# Substitutions in a minibinder against a Ruminococcus phage protein

The target is a phage protein of the HK97 gp10 family from Ruminococcus, possibly a single domain of it.

Target sequence: MKSVEIDVSKLAKQVADDLKEYSEETAKIVDGCIDEVADQCVEKLKTTSPRRTGKYAESWKAETVYAKSGNKRVIVRNKKYYYLTHLLEYGHAKKGGKGRVKAFVHIKPVEEYAQKALPELIETRLKK

Starting binder sequence: MSLKEKLKKFFKKEFPDGDGPEDAGLDPEDVFQSEEGREALKEPFKKDYKKFLKKLEKIIKEE

Here is the predicted structure of the unmutated complex.
């Protein structure tokens, strides 16, 4: 069962693909925006996540998977509770088909926020 | 001791860092007794998963 995570660099791809001149300077700006939005996602996930002890909600991390000039990948994932994210987001079956545990949707809204916030930030920073 | 109490103690023992299902707001009994929940639990135990299941099933059978 695959964990639910947010790939912030993938969300930036459409804006990056539309840039006609992808200079080293532009790439640094885009990479910075990816980091900023990834940090925003971590903070938002702390507020949207279910809380019993708070440990799940506080375990979100932005991780740089690789970084090369103009080619950076950042993933937001739950470090300690990765194996539970799918059960929470989508719910899961109960024993013997006696119904389902209800989904606790908390990741999708943050991903939708990032989809809108990232292009706006990139455009703002490229304007100077 | 009830099955629920036995399962709570078992989970705290198997997840000493508090990173088990209950700390995320999931009911351990619902997780352990679902196919989706057991599949998800393979990730944190990896090669030790069979040992984990054997302990769990012993607790359930004793009820």

However plausible they look, all structures and binding effects here are computed, not measured.

## E39K

Problem: By your best estimate, does E39K strengthen, weaken or preserve binding?

Solution: It strengthens binding, by this estimate, and becomes the running best. Either side chain, in the binder's helix 3, only grazes target Met1, and binder Pro21 loses its packing on target Leu84. These contacts do not explain the gain.

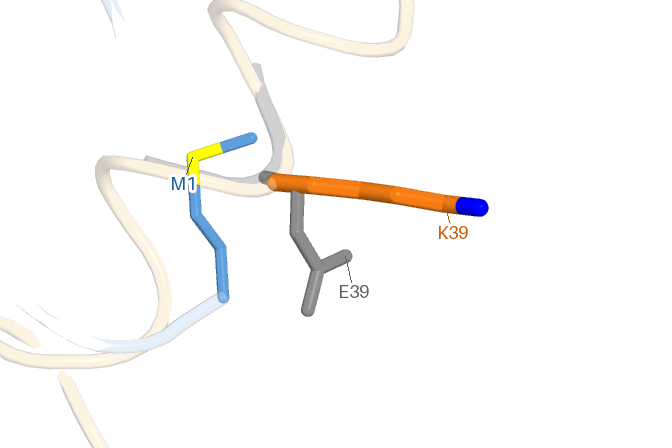
E39K near target Met1, with the old side chain gray, the new one orange and target residues blue. Here and below, any dashes link polar atoms that lie close in one sampled model; the text follows the consensus of the predictions, so the two can differ.

## L26N+Q33V

Problem: Is L26N+Q33V predicted to make a weaker binder?

Solution: Yes, much weaker, with no reliable pose, so the running best stands. Binder Leu26 reaches from a loop to target Leu84, Leu87 and Leu88, while Gln33 in helix 2 rests on target Lys95. Polar asparagine probably suits that leucine patch poorly, though either substitution could be responsible.

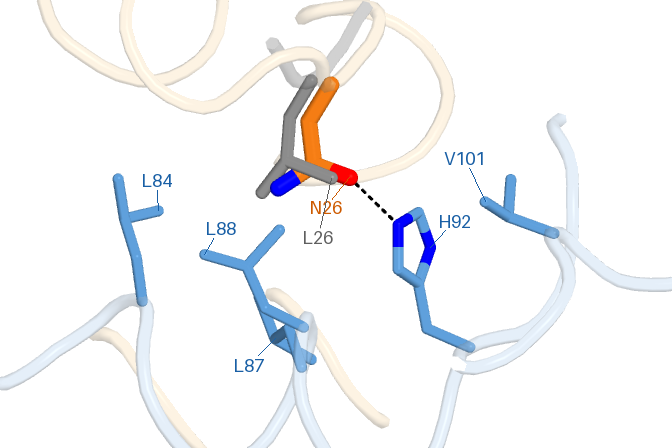
L26N with target Leu84, Leu87, Leu88, His92 and Val101.

## G20I+D23W+L26F

Problem: State how G20I+D23W+L26F alters the modelled interaction.

Solution: The modelled interaction is greatly diminished, and the design is dropped without a dependable pose. In the running best, the binder's Gly20 skims the target, its Asp23 hydrogen-bonds to target Thr53 and Tyr81, and its Leu26 covers the leucine patch. Enlarging all three may overcrowd this loop.

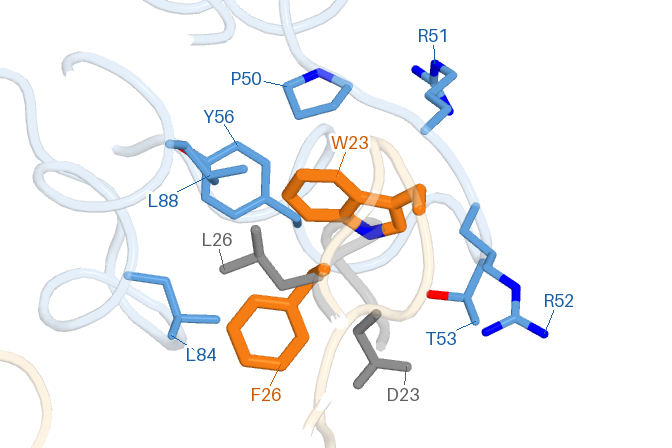
D23W and L26F laid onto the earlier pose, with target residues including Arg52, Thr53, Tyr56, Leu84 and Leu88.

## G20L+A24I+L26N

Problem: Relative to the running best, would G20L+A24I+L26N be expected to raise or lower binding?

Solution: Lower it sharply, most likely; no clear pose emerges and nothing is kept. Binder Ala24 sits against target Tyr56 and Leu88, where branched isoleucine may not fit. Added bulk at binder position 20 or the loss of Leu26 could matter as much.

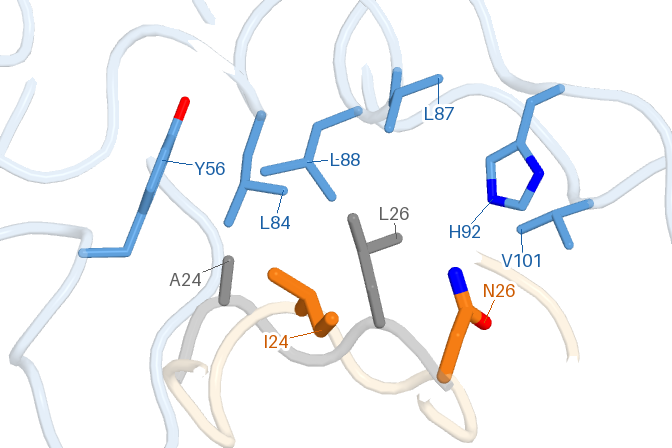
A24I and L26N with target Tyr56, Leu84, Leu87, Leu88, His92 and Val101.

## E36K

Problem: Characterise the predicted binding outcome of E36K.

Solution: Predicted binding is severely impaired, the pose is uncertain, and Glu36 stays. This helix 3 glutamate of the binder forms a salt bridge with target Arg100, hydrogen-bonds to the target's Ala93 backbone and packs on its Met1 and His92. Lysine presumably forfeits the polar bonds and repels the arginine.

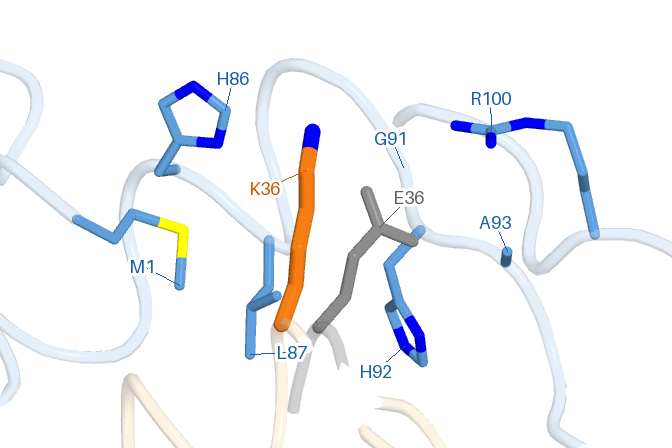
E36K with target residues including Met1, His92, Ala93 and Arg100.

## P44M

Problem: Does P44M render the binder less effective in the prediction?

Solution: Yes, it is predicted to be less effective and is set aside. Binder Pro44, in helix 3, lies against target Tyr82 and Tyr83. The methionine design has no trustworthy pose, so contacts cannot show why.

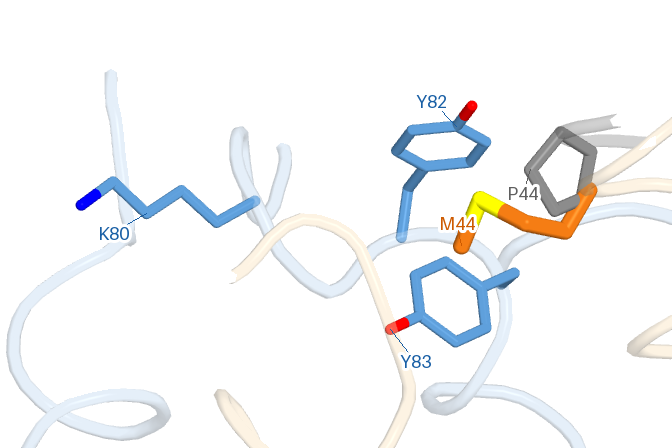
P44M laid onto the earlier pose, with target Lys80, Tyr82 and Tyr83.

## G37W+E43L

Problem: Would you estimate that G37W+E43L strengthens, weakens or preserves binding?

Solution: It weakens binding greatly, by this estimate, and is discarded with its pose unresolved. In the binder's helix 3, Gly37 just reaches target Leu87 and Glu43 packs on target Tyr82. Tryptophan may find no room where glycine sits, but neither substitution is tested alone.

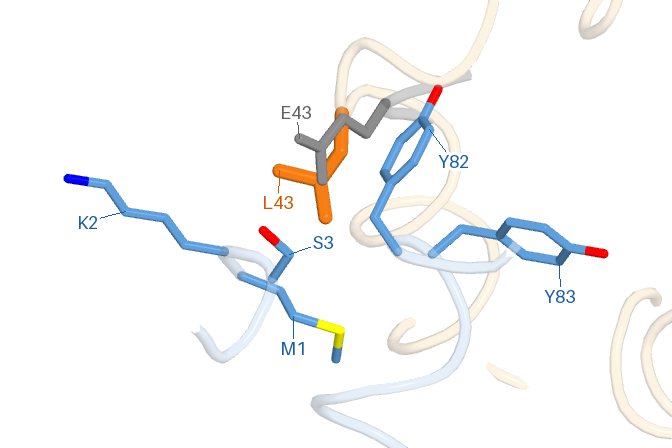
E43L with target Met1, Lys2, Ser3, Tyr82 and Tyr83.

## V31L+E43S

Problem: Might V31L+E43S make this a weaker binder in the model?

Solution: Yes, the modelled binder is weaker, so the running best holds. Binder Val31 in helix 2 packs on target Leu87, whereas leucine only brushes it. Short Ser43 likewise loosens the contact with target Tyr82. Hydrogen bonds form elsewhere, but binder Glu29 loses its salt bridge to target Lys95. Poorer packing at either site may contribute.

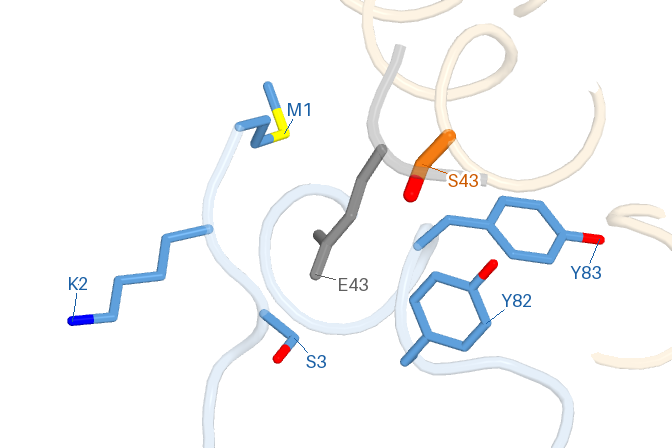
E43S with target Met1, Lys2, Ser3, Tyr82 and Tyr83.

## D23L

Problem: State how D23L alters the computed interaction.

Solution: The computed interaction is greatly diminished, with no settled pose, and Asp23 stays. This binder loop residue hydrogen-bonds to target Thr53 and Tyr81 and lies against target Lys55. Leucine's side chain offers neither hydrogen bonds nor negative charge, which probably matters in such polar, basic surroundings.

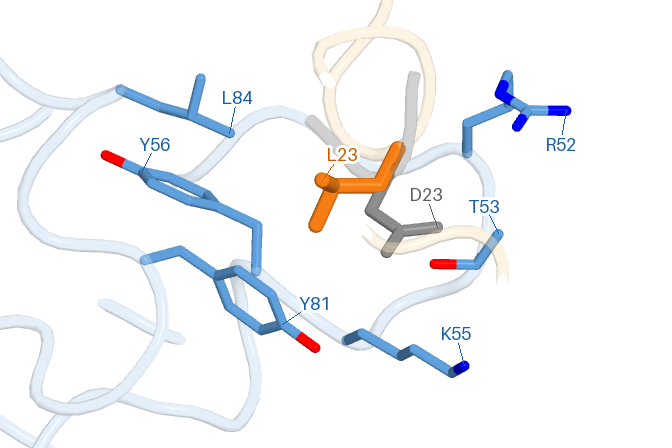
D23L with target Arg52, Thr53, Lys55, Tyr56, Tyr81 and Leu84.

## P44R

Problem: Would P44R be expected to raise or lower binding against the running best?

Solution: Raise it, most likely, and Arg44 is carried forward. It keeps proline's contact with target Tyr83 but not with Tyr82. The binder's Gly18 gains a backbone hydrogen bond to target Tyr81, while its Asp23 loses the bond to target Thr53. Since methionine fares worse here, removing proline is not enough; arginine's charged, flat tip may suit the aromatic ring.

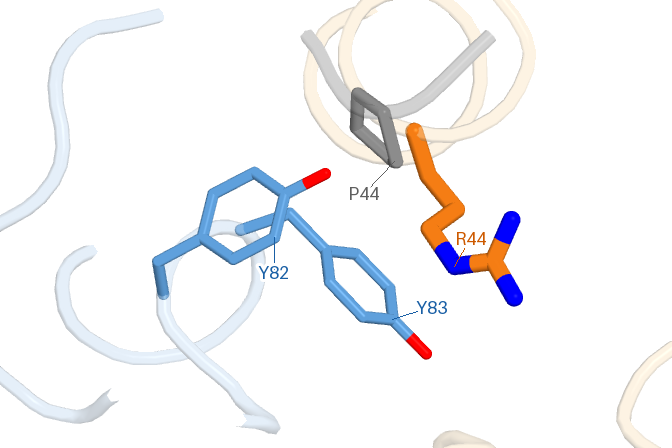
P44R with target Tyr82 and Tyr83.

## L41S

Problem: Characterise the expected binding outcome of L41S.

Solution: Impaired binding is expected, so Leu41 remains. Both side chains, in the binder's helix 3, make only glancing contact with target Tyr83. With serine, however, binder Leu26 slips off target Leu87 and binder Ala40 off target Tyr83. Leucine may be the right size to support its neighbours.

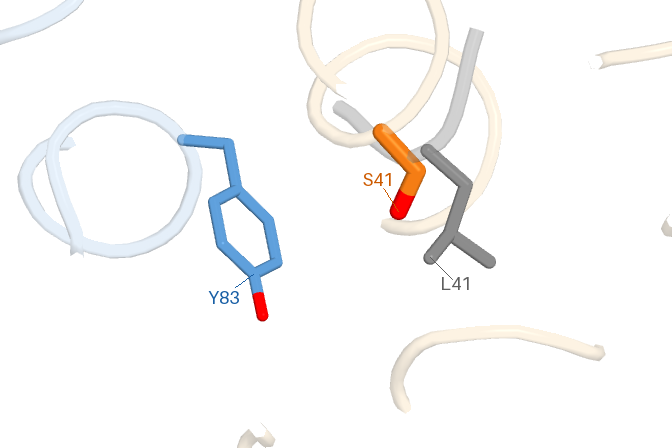
L41S with target Tyr83.

## D23M+D30H

Problem: Is D23M+D30H predicted to make the binder less effective?

Solution: Yes, less effective in the prediction, and it is dropped. Binder Met23 packs on target Thr53, Lys55 and Tyr81 but gives up the salt bridge that Asp23 now makes with target Arg52. In helix 2, binder Asp30 packs on target Lys94 and Val101 and hydrogen-bonds to the Lys95 backbone, while histidine hardly engages that loop. Either lost negative charge could be costly beside these basic residues.

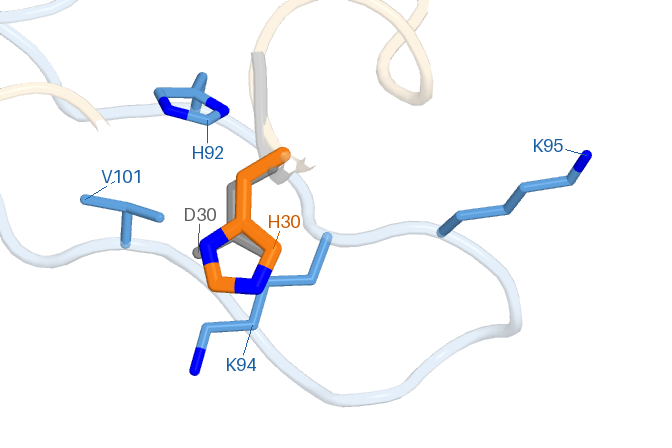
D30H with target His92, Lys94, Lys95 and Val101.

## D30W

Problem: What is your best estimate: does D30W strengthen, weaken or preserve binding?

Solution: It weakens binding, by this estimate, and Asp30 stays. Tryptophan retains only the packing on target Val101. As in the histidine design, binder Glu29 also loses its salt bridge to target Lys95. This lysine-bearing loop seems to prefer a small acid to a ring.

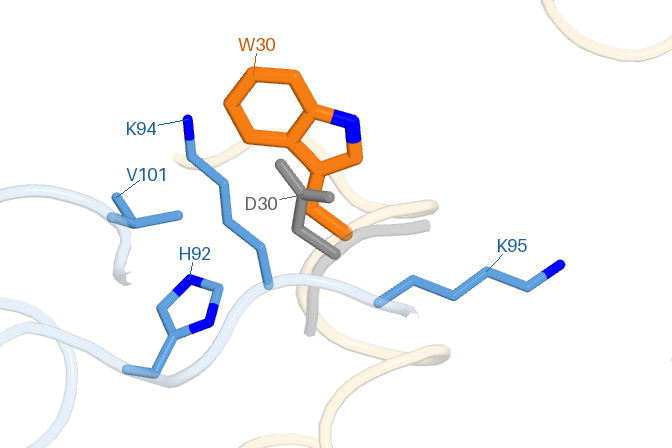
D30W with target His92, Lys94, Lys95 and Val101.

## E43F

Problem: Could you tell me whether E43F gives a weaker binder in the model?

Solution: Not weaker, just about equivalent in the model, so the running best is unchanged. Binder Glu43 packs only on target Tyr82, while phenylalanine also reaches the target's Tyr83, Met1, Lys2 and Ser3. Binder Glu36 loses contact with target Met1. The ring fits, but wider contact brings no clear predicted gain.

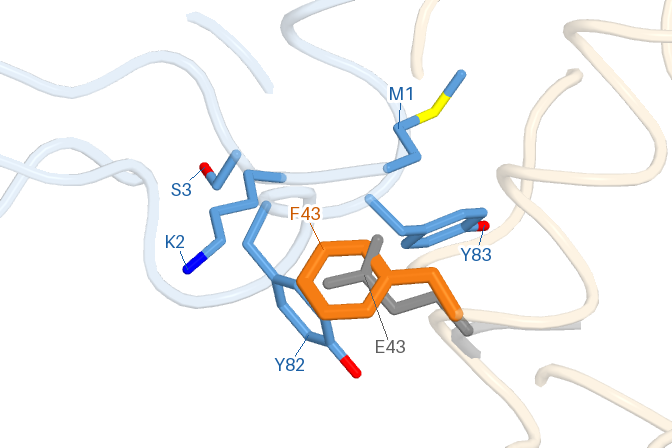
E43F with target Met1, Lys2, Ser3, Tyr82 and Tyr83.

## A40L+E43K

Problem: State how A40L+E43K alters the predicted interaction.

Solution: The predicted interaction is greatly diminished, and the design, lacking a credible pose, is discarded. Binder Ala40 nestles against target Tyr83 and Leu87, where leucine may be too large. Lysine replacing Glu43, beside target Tyr82, might also repel nearby target Lys2. The effects cannot be separated.

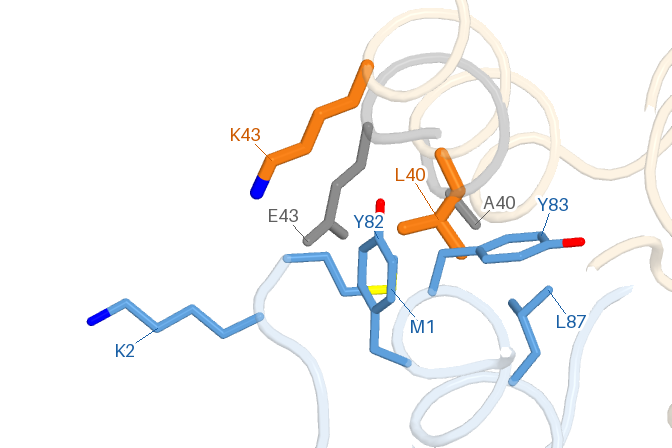
A40L and E43K with target Met1, Lys2, Tyr82, Tyr83 and Leu87.

## G20S+E43F+F45K

Problem: Relative to the running best, should G20S+E43F+F45K raise or lower predicted binding?

Solution: Raise it, most likely, and all three substitutions are kept. Binder Phe43 extends glutamate's contact with target Tyr82 to Met1 and Tyr83. Ser20, like glycine, only skims target Tyr81, Tyr83 and Leu84, and binder position 45 has no steady contact before or after. Because E43F alone is about neutral, the gain probably involves one or both companions, though their contacts do not show how.

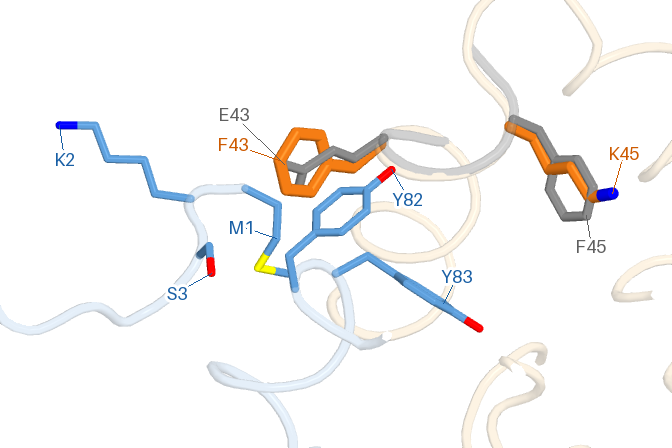
E43F and F45K with target Met1, Lys2, Ser3, Tyr82 and Tyr83.

## F15M+I60L

Problem: Characterise the computed binding outcome of F15M+I60L.

Solution: Computed binding improves, making this the running best. In the binder's loop, Met15 packs on target Tyr83 as phenylalanine does, while position 60 in helix 4 has no lasting target contact. Binder Asp19 gains packing and a hydrogen bond with target Tyr83, as backbone bonds to target Lys80 and Tyr81 disappear. Flexible methionine may let the loop resettle, but neither substitution is isolated.

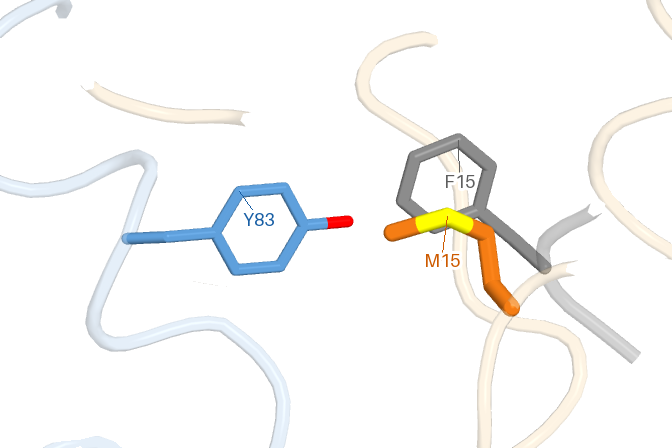
F15M with target Tyr83.

## E5K+F32V

Problem: Does E5K+F32V render the binder less effective, as modelled?

Solution: No, it is modelled as more effective, and both substitutions are carried forward. Binder positions 5 and 32, in helices 1 and 2, make no steady target contact with either side chain. Binder Asp19 regains packing on target Lys80, but the cause of the gain is unclear.

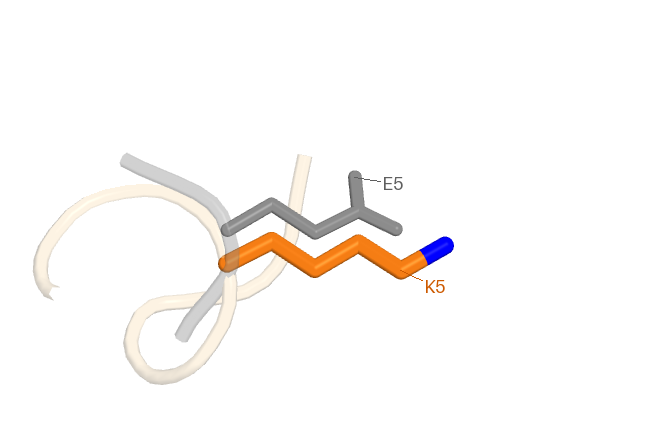
E5K, with no target residue close enough to be drawn.

## L41F

Problem: By your estimate, does L41F strengthen, weaken or preserve binding?

Solution: It weakens binding, by this estimate, so Leu41 stays. Both side chains pack on target Tyr83. With phenylalanine, binder Ala40 gains contact with that tyrosine, but binder Asp19 loses its hydrogen bond to it, and binder Phe43 leaves target Lys2 and Ser3. Serine also fares worse, suggesting that this site needs a medium-sized hydrophobic residue.

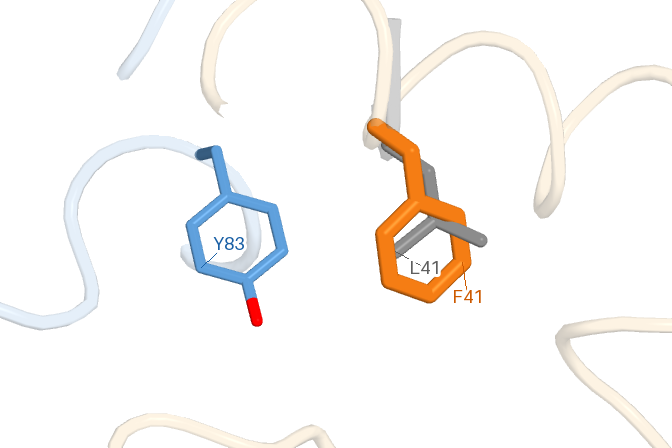
L41F with target Tyr83.

## What the target wants from a binder

The best design overall carries E5K+F15M+G20S+F32V+E39K+E43F+P44R+F45K+I60L. It is predicted to bind far better than the start, with a confidently modelled interface.

Final binder sequence: MSLKKKLKKFFKKEMPDGDSPEDAGLDPEDVVQSEEGRKALKFRKKKDYKKFLKKLEKILKEE

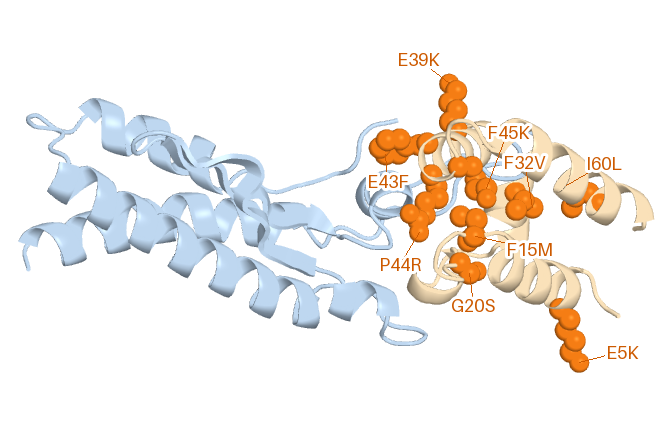
The final complex, with the target pale blue, the binder pale orange and side chains that differ from the start as orange spheres.

The predictions favor acidic binder residues facing the target's basic loops: Glu36 at Arg100, Asp23 among Arg52, Thr53, Lys55 and Tyr81, and Asp30 beside Lys94 and Lys95. Single substitutions support keeping each.

They also favor close packing on the target's leucines and tyrosines. Binder Leu26 covers target Leu84, Leu87 and Leu88, flanked by the binder's small Ala24, Val31 and Ala40, although these positions are only changed in combinations. Around target Tyr82 and Tyr83, the favored binder has Leu41 and Arg44, accommodates Met15 and Phe43, and offers a hydrogen bond from Asp19.

The predictions disfavor reversing the charge of binder Glu36, making Asp23 or Asp30 hydrophobic, shrinking or enlarging Leu41, and placing methionine at position 44. More tentatively, they argue against replacing Leu26 or adding large side chains at binder positions 20, 24, 37 and 40.